# Fitting a nanobody to the charged helices of ribosomal protein uL18

A helical surface crowded with lysines and carboxylates is awkward to bind. Its charges are comfortable in water, so a partner must replace the hydrogen bonds it displaces while finding what nonpolar surface it can. Here that surface belonged to large ribosomal subunit protein uL18 from the Patescibacteria group, and the binder was a nanobody.

Target: MTTISKQSRRLQRQGRVRAKVRGTAARPRLSVFRSLKNVRAQVIDDMTSKTLASASLVEAKAKNTVAGAAKVGELIADKCLKLKIAELVFDRGSYRYHGKVKSLAEGVRKGGIKV

Starting nanobody: QVQLQESGGGLVQAGGSLRLSCAASGGTFGDYFMAWFRQAPGKAREFAAGISKFGVYTDYEDSVKGRFTISRDNAKNTMYLQMNSLKPEDTAVYYCAATERLFGNEYRSPEDYDYWGKGTQVTVSS

Structure prediction before any mutation:
């Protein structure tokens, strides 16, 4: 019987989050990544395992602030509009819905996309 | 509150080109969805083209698609309408419009826009 490692359990937790929040072509998954220096987001169709759109602070010409995260969200919304995507399901992953993560989601909404 | 001023209108022969500009002041330009509307004499104001906040999405009325190109330069607080292959039926006053809120790709209703320029006349002679 194989003992599950700490790294293997961490990967299982990430897998469970993805399994609970699934995106489709009609309602893709908005995935957020936040580090000390960056905020990024991806729009993912989990049925085809394709990233449909992505955005970062650099691409949005924004600072690593709450306001900058909102601009990343607005850029995601622009790209969604071009792809004829009207609605996303938000995947906060292991992040709390607060600060930059919340601001990014609100930026997507201000850009005209239902989240 | 943003103020909008159009320029670049004028008289041009059919088949010619014009480039309209819409300069914005006040407010933060990048926060606005933008559009061009036009109004021919005796007609209602009609949608011509619309553009999203970063310019990634654009929408065009069918009769101008392929001939008109909307763009924006957020660093210069300016939106543009490049009008090629102009026809007499393109004769109108052209208005730029702005709003902070639109849902989806619904760019075409003048009622959804909060801010308007004074308009610039485009006249296309046959």
């Amino acid at each position: 019987m194989t003992t599950i490692s700490k790294q293997s359990r961490r990967l299982q937790r990430q897998g469970r989050v993805r399994a609970k929040v699934r995106g489709t072509a009609a309602r893709p998954r908005l995935s957020v990544f936040r580090s000390l220096k960056n905020v990024r987001a991806q729009v993912i169709d989990d049925m085809t395992s394709k990233t449909l759109a992505s955005a970062s602070l650099v691409e949005a010409k924004a600072k690593n602030t709450v306001a900058g995260a909102a601009k990343v969200g607005e850029l995601i919304a622009d790209k969604c509009l071009k792809l004829k995507i009207a609605e996303l399901v938000f995947d906060r992953g292991s992040y709390r819905y607060h600060g930059k993560v919340k601001s990014l989601a609100e930026g997507v909404r201000k850009g005209g996309i239902k989240v | 509150q943003v103020q909008l001023q159009e320029s670049g209108g004028g008289l041009v022969q059919a088949g010619g080109s014009l480039r309209l500009s819409c300069a914005a002041s006040g407010g933060t330009f990048g926060d606005y969805f933008m559009a061009w509307f036009r109004q021919a004499p005796g007609k209602a104001r009609e949608f011509a083209a619309g553009i999203s906040k970063f310019g990634v999405y654009t929408d065009y009325e069918d009769s101008v698609k392929g001939r008109f190109t909307i763009s924006r330069d957020n660093a210069k607080n300016t939106m543009y309408l490049q009008m090629n292959s102009l026809k007499p039926e393109d004769t109108a006053v052209y208005y730029c419009a702005a709003t902070e809120r639109l849902f989806g790709n619904e760019y075409r209703s003048p009622e959804d826009y909060d801010y308007w320029g004074k308009g610039t006349q485009v006249t296309v002679s046959s």

All structures were modelled, and all outcomes were predicted from them rather than measured. Numbering is sequential, not an antibody scheme. Each design was built on the best one so far, called the reference.

## 1. V56I and N105G

With V56I and N105G, the design was predicted to come out ahead of the start, and it became the reference. In CDR2, Ile56 kept valine's backbone hydrogen bond to target Asp78 and its packing against Asp78, Lys79 and Lys82. In CDR3, residue 105 only grazed target Leu81, before and after. These contacts did not explain the gain, and neither change was isolated.

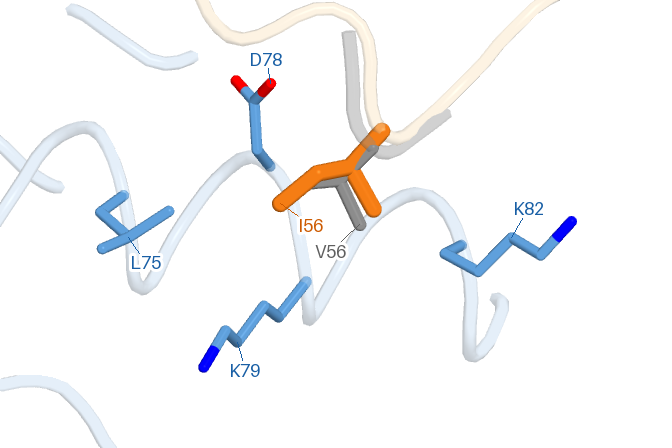
V56I beside target Leu75, Asp78, Lys79 and Lys82, with the old side chain gray, the new one orange and target residues blue. Throughout, dashed lines are the polar contacts of just the one model drawn; some don't hold up in repeat predictions, and the text doesn't count them.

## 2. S52N

Carrying S52N, the nanobody was predicted to bind far more weakly than the reference. Its CDR2 Ser52 had hydrogen-bonded to target Asp78, whereas the asparagine variant could not be placed reliably. The longer amide probably did not fit where the hydroxyl had.

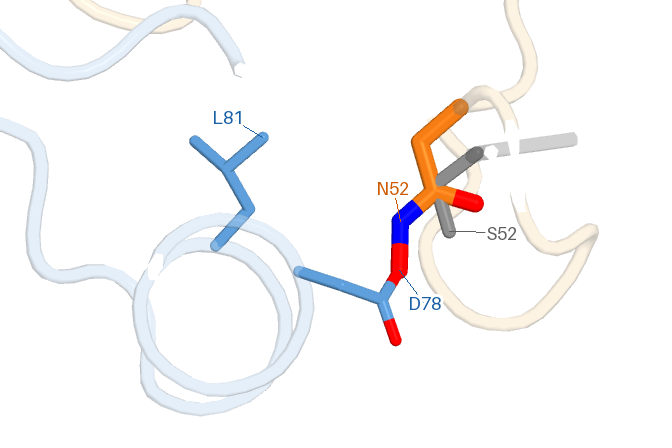
S52N with target Asp78 and Leu81.

## 3. D31S and D112S

The D31S and D112S variant was a stronger predicted binder and became the reference. In CDR1, Asp31 had formed a salt bridge with target Lys71 but sat near the like charge of Glu74. Ser31 merely brushed Lys71, and binder residue 112 had no stable contact in either form.

Elsewhere, binder Lys53 gained packing against target Glu74 and binder Leu102 gained a backbone hydrogen bond with target Lys110, while Ile56 lost its bond to Asp78. Relief of repulsion may have outweighed the lost salt bridge, although D112S could also have contributed.

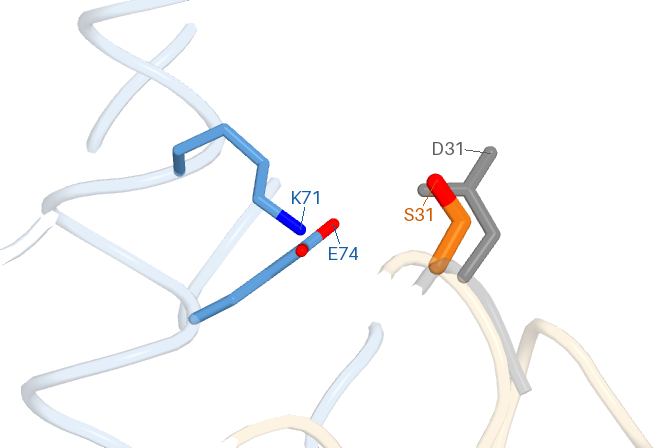
D31S with target Lys71 and Glu74.

## 4. S31T and S52G

When S31T and S52G were applied, modelled binding weakened. Binder Thr31 made no lasting contact, and Gly52 lost serine's hydrogen bond and packing with target Asp78. Binder Ile56 regained its backbone bond to Asp78, but Lys53 lost its own, and Tyr57 came away from target Lys82. The missing hydroxyl was a plausible cause, though not an isolated one.

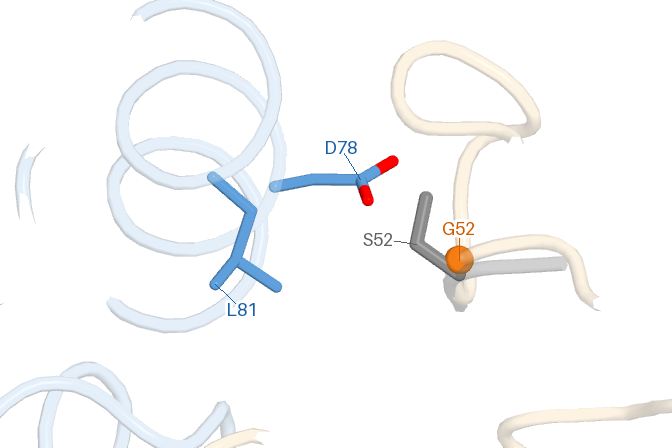
S52G with target Asp78 and Leu81.

## 5. I56T and E100I

With I56T and E100I, the design was predicted to fall far behind the reference. Binder Thr56 hydrogen-bonded to target Asp78 through both backbone and side chain but gave up packing on Lys79 and Lys82. In CDR3, residue 100 still only skimmed target Lys110, while Arg101 and Leu102 lost their contacts with it. The added hydrogen bonds apparently could not repay these losses.

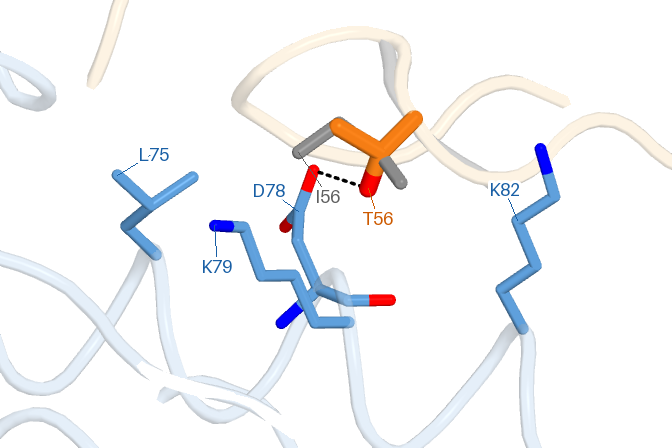
I56T with target Leu75, Asp78, Lys79 and Lys82.

## 6. S31D and P110L

Carrying S31D and P110L, the nanobody formed a far weaker computed interaction. Its Asp31 recovered both the salt bridge to target Lys71 and the unfavorable approach to Glu74. Binder Lys53 lost its packing on Glu74 and its backbone bond to Asp78. This fitted the idea that an acid was unwelcome here, but replacing binder Pro110, which lay off the interface, might also have altered CDR3.

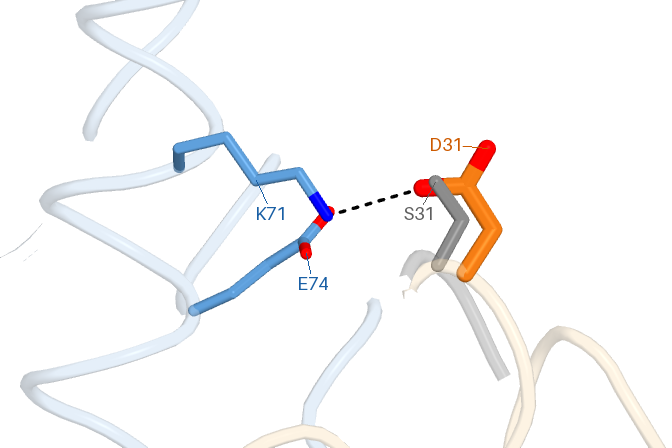
S31D with target Lys71 and Glu74.

## 7. S52T and F54S

The S52T and F54S variant was predicted to be a far weaker binder, and no dependable pose emerged. In the reference, binder Ser52 had bonded to target Asp78, while Phe54 lay across target Ala60, Glu74, Leu75 and Asp78. Either removing that ring or crowding position 52 with a methyl group could have undone the fit.

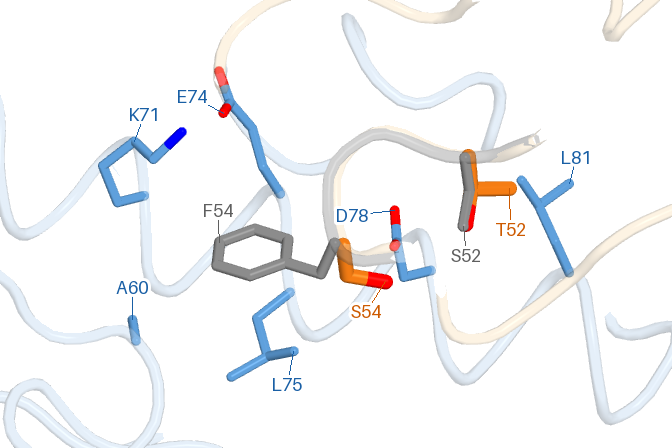
S52T and F54S laid onto the earlier pose, with target Ala60, Lys71, Glu74, Leu75, Asp78 and Leu81.

## 8. G55R and L102H

When G55R and L102H were introduced, predicted binding fell sharply. Binder Gly55 had made a backbone hydrogen bond to target Asp78; Arg55 hardly reached it, and Lys53 lost its backbone bond too. In CDR3, His102 lost leucine's backbone bonds to target Lys110 and Gly112. Either side chain may have displaced the backbone that was making the contacts.

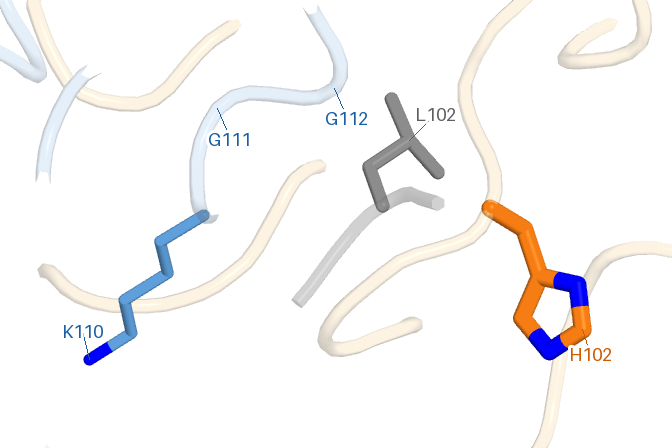
L102H with target Lys110, Gly111 and Gly112.

## 9. S31Q

Tested alone, S31Q came out behind the reference in the prediction. Binder Ser31 had lightly touched target Lys71, whereas glutamine found no steady partner. The backbone bond from binder Leu102 to target Lys110 also disappeared, suggesting that a longer side chain here shifted how the nanobody sat.

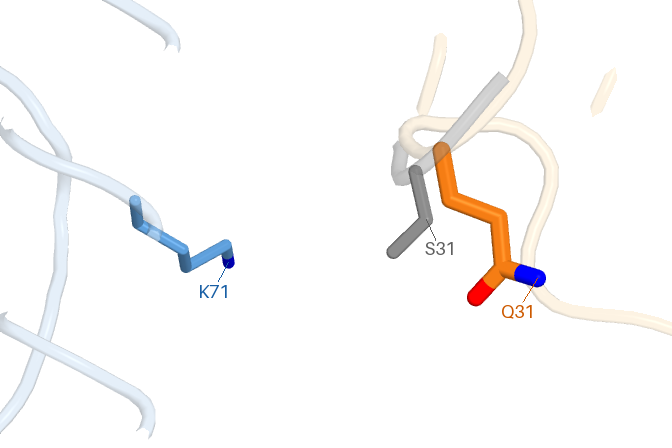
S31Q with target Lys71.

## 10. K53S

Carrying K53S, the nanobody was predicted to bind more strongly, and this design became the reference. Binder Lys53 had packed against target Glu74 and formed a salt bridge with it. Ser53 gave up both, kept the backbone bond to target Asp78 and added a side-chain bond to it.

Binder Ser31 now hydrogen-bonded to Glu74, while in CDR3 Glu100 formed a salt bridge with target Lys110 and Leu102 settled against target Gly111. The smaller residue probably let the surrounding loops seat better.

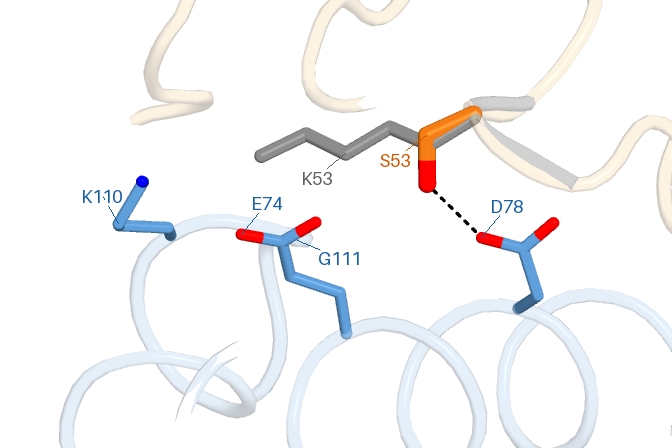
K53S with target Glu74, Asp78, Lys110 and Gly111.

## 11. G30N and S31T

The G30N and S31T variant was about equal to the reference in predicted binding and was not kept. Binder residue 30 traded a backbone bond to target Lys71 for a hydrogen bond to Lys110, and Thr31 lost serine's bond to Glu74. Binder Tyr32 gained contacts with target Glu74, Ala77 and Asp78, while binder Phe33, Ser53 and Glu100 shed contacts. Gains and losses seemed to cancel.

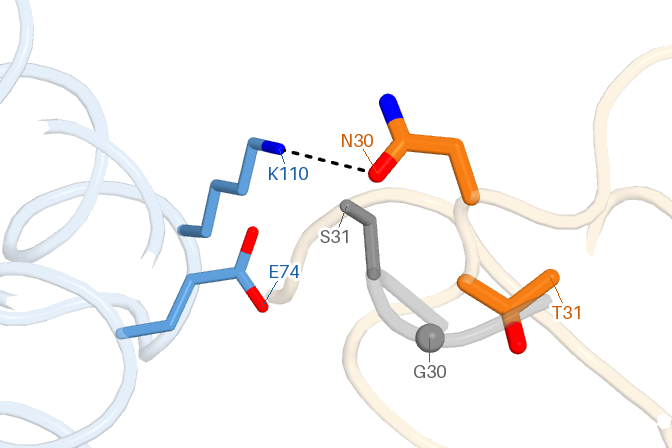
G30N and S31T with target Glu74 and Lys110, the old binder laid onto the new pose.

## 12. S52F and F54V

When S52F and F54V were applied, modelled binding weakened greatly and the pose became uncertain. A bulky ring replaced the binder hydroxyl that had bonded to target Asp78, and a short branch replaced the ring that had spanned target Ala60, Lys71, Glu74, Leu75 and Asp78. Either change might have sufficed.

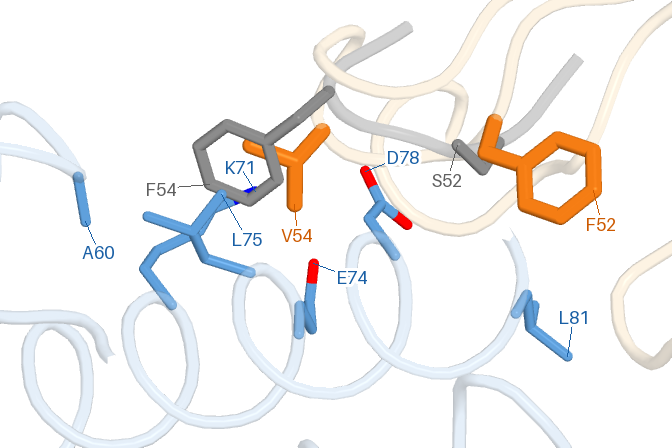
S52F and F54V with target Ala60, Lys71, Glu74, Leu75, Asp78 and Leu81.

## 13. S53A

With S53A, the design was predicted to come out roughly level with the reference, which stayed in place. Binder Ala53 kept the backbone bond to target Asp78 but lost the side-chain bond, and binder Glu100 lost its salt bridge to target Lys110. Serine's advantage over lysine therefore probably owed more to its size than to its hydroxyl.

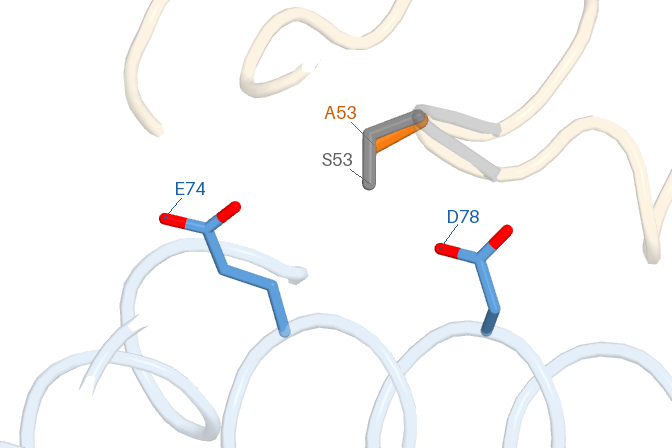
S53A with target Glu74 and Asp78.

## 14. S52N

Carrying S52N, now beside Ser53, the nanobody again formed a far weaker predicted interaction. Its Ser52 had both bonded to and rested against target Asp78, and asparagine left no trustworthy pose. A smaller neighbor apparently did not make room for the amide.

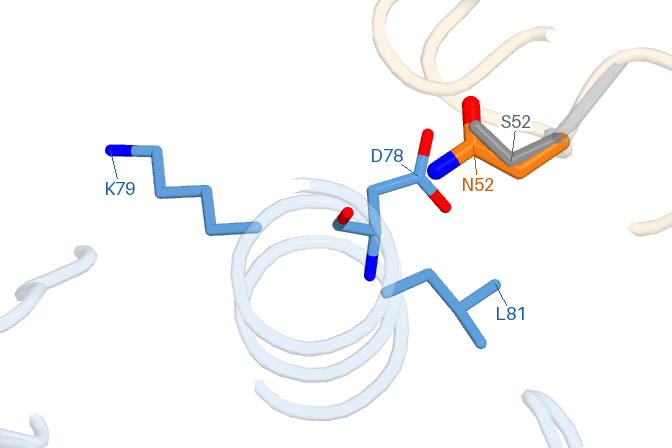
S52N laid onto the earlier pose, with target Asp78, Lys79 and Leu81.

## 15. S31P and R101K

The S31P and R101K variant was a weaker predicted binder than the reference. Binder Pro31 lost the hydrogen bond to target Glu74, and binder Lys101 lost arginine's salt bridge to target Glu106 and most of its contact with Lys110. Backbone bonds from binder Gly30 and Gly105 also went. New packing of binder Phe103 against target Arg109 and Lys110 seemingly could not compensate.

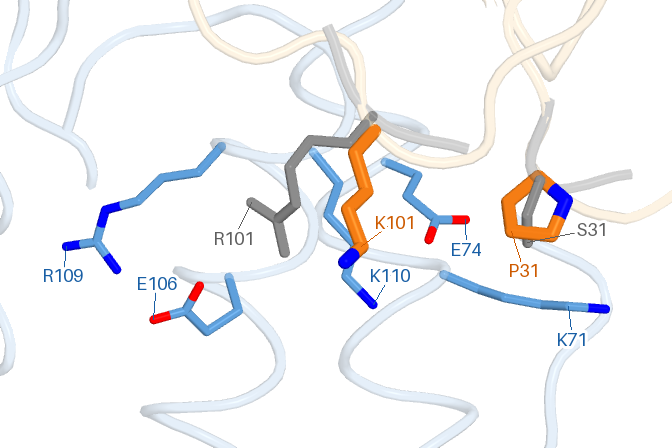
S31P and R101K with target Lys71, Glu74, Glu106, Arg109 and Lys110.

## What the target wanted

The best design was the tenth, carrying D31S, K53S, V56I, N105G and D112S. It was predicted to bind far better than the start, with a confidently modelled interface.

Final nanobody: QVQLQESGGGLVQAGGSLRLSCAASGGTFGSYFMAWFRQAPGKAREFAAGISSFGIYTDYEDSVKGRFTISRDNAKNTMYLQMNSLKPEDTAVYYCAATERLFGGEYRSPESYDYWGKGTQVTVSS

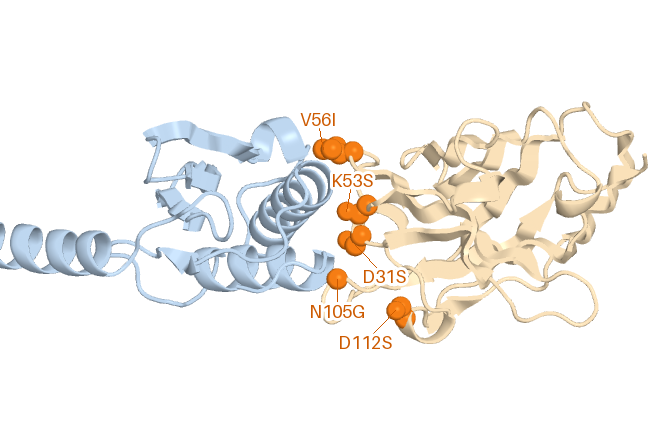
The final complex, with the target pale blue, the binder pale orange and side chains that differ from the start as orange spheres.

The predictions favored a compact CDR2 gathered around target Asp78: serine at 52, a small residue such as serine or alanine at 53, phenylalanine at 54 and glycine at 55. Beside these, binder Ile56, Tyr57 and Phe33 supplied nonpolar packing over target Lys79, Leu81 and Lys82. In CDR1, a small, neutral Ser31 suited the spot between target Lys71 and Glu74. In CDR3, Arg101 paired with target Glu106, while Leu102 and Gly105 bonded backbone to backbone with target Lys110 and Gly112.

The predictions disfavored every replacement tried for binder Ser52, as well as lysine at 53 and glutamine at 31. Less certainly, because the changes came in pairs, they also argued against an acid or proline at 31, a smaller residue at 54, bulk at 55, a polar residue at 56 and disturbing the CDR3 contacts. On this charged surface, they tended to favor close fit and backbone hydrogen bonds over keeping every possible salt bridge.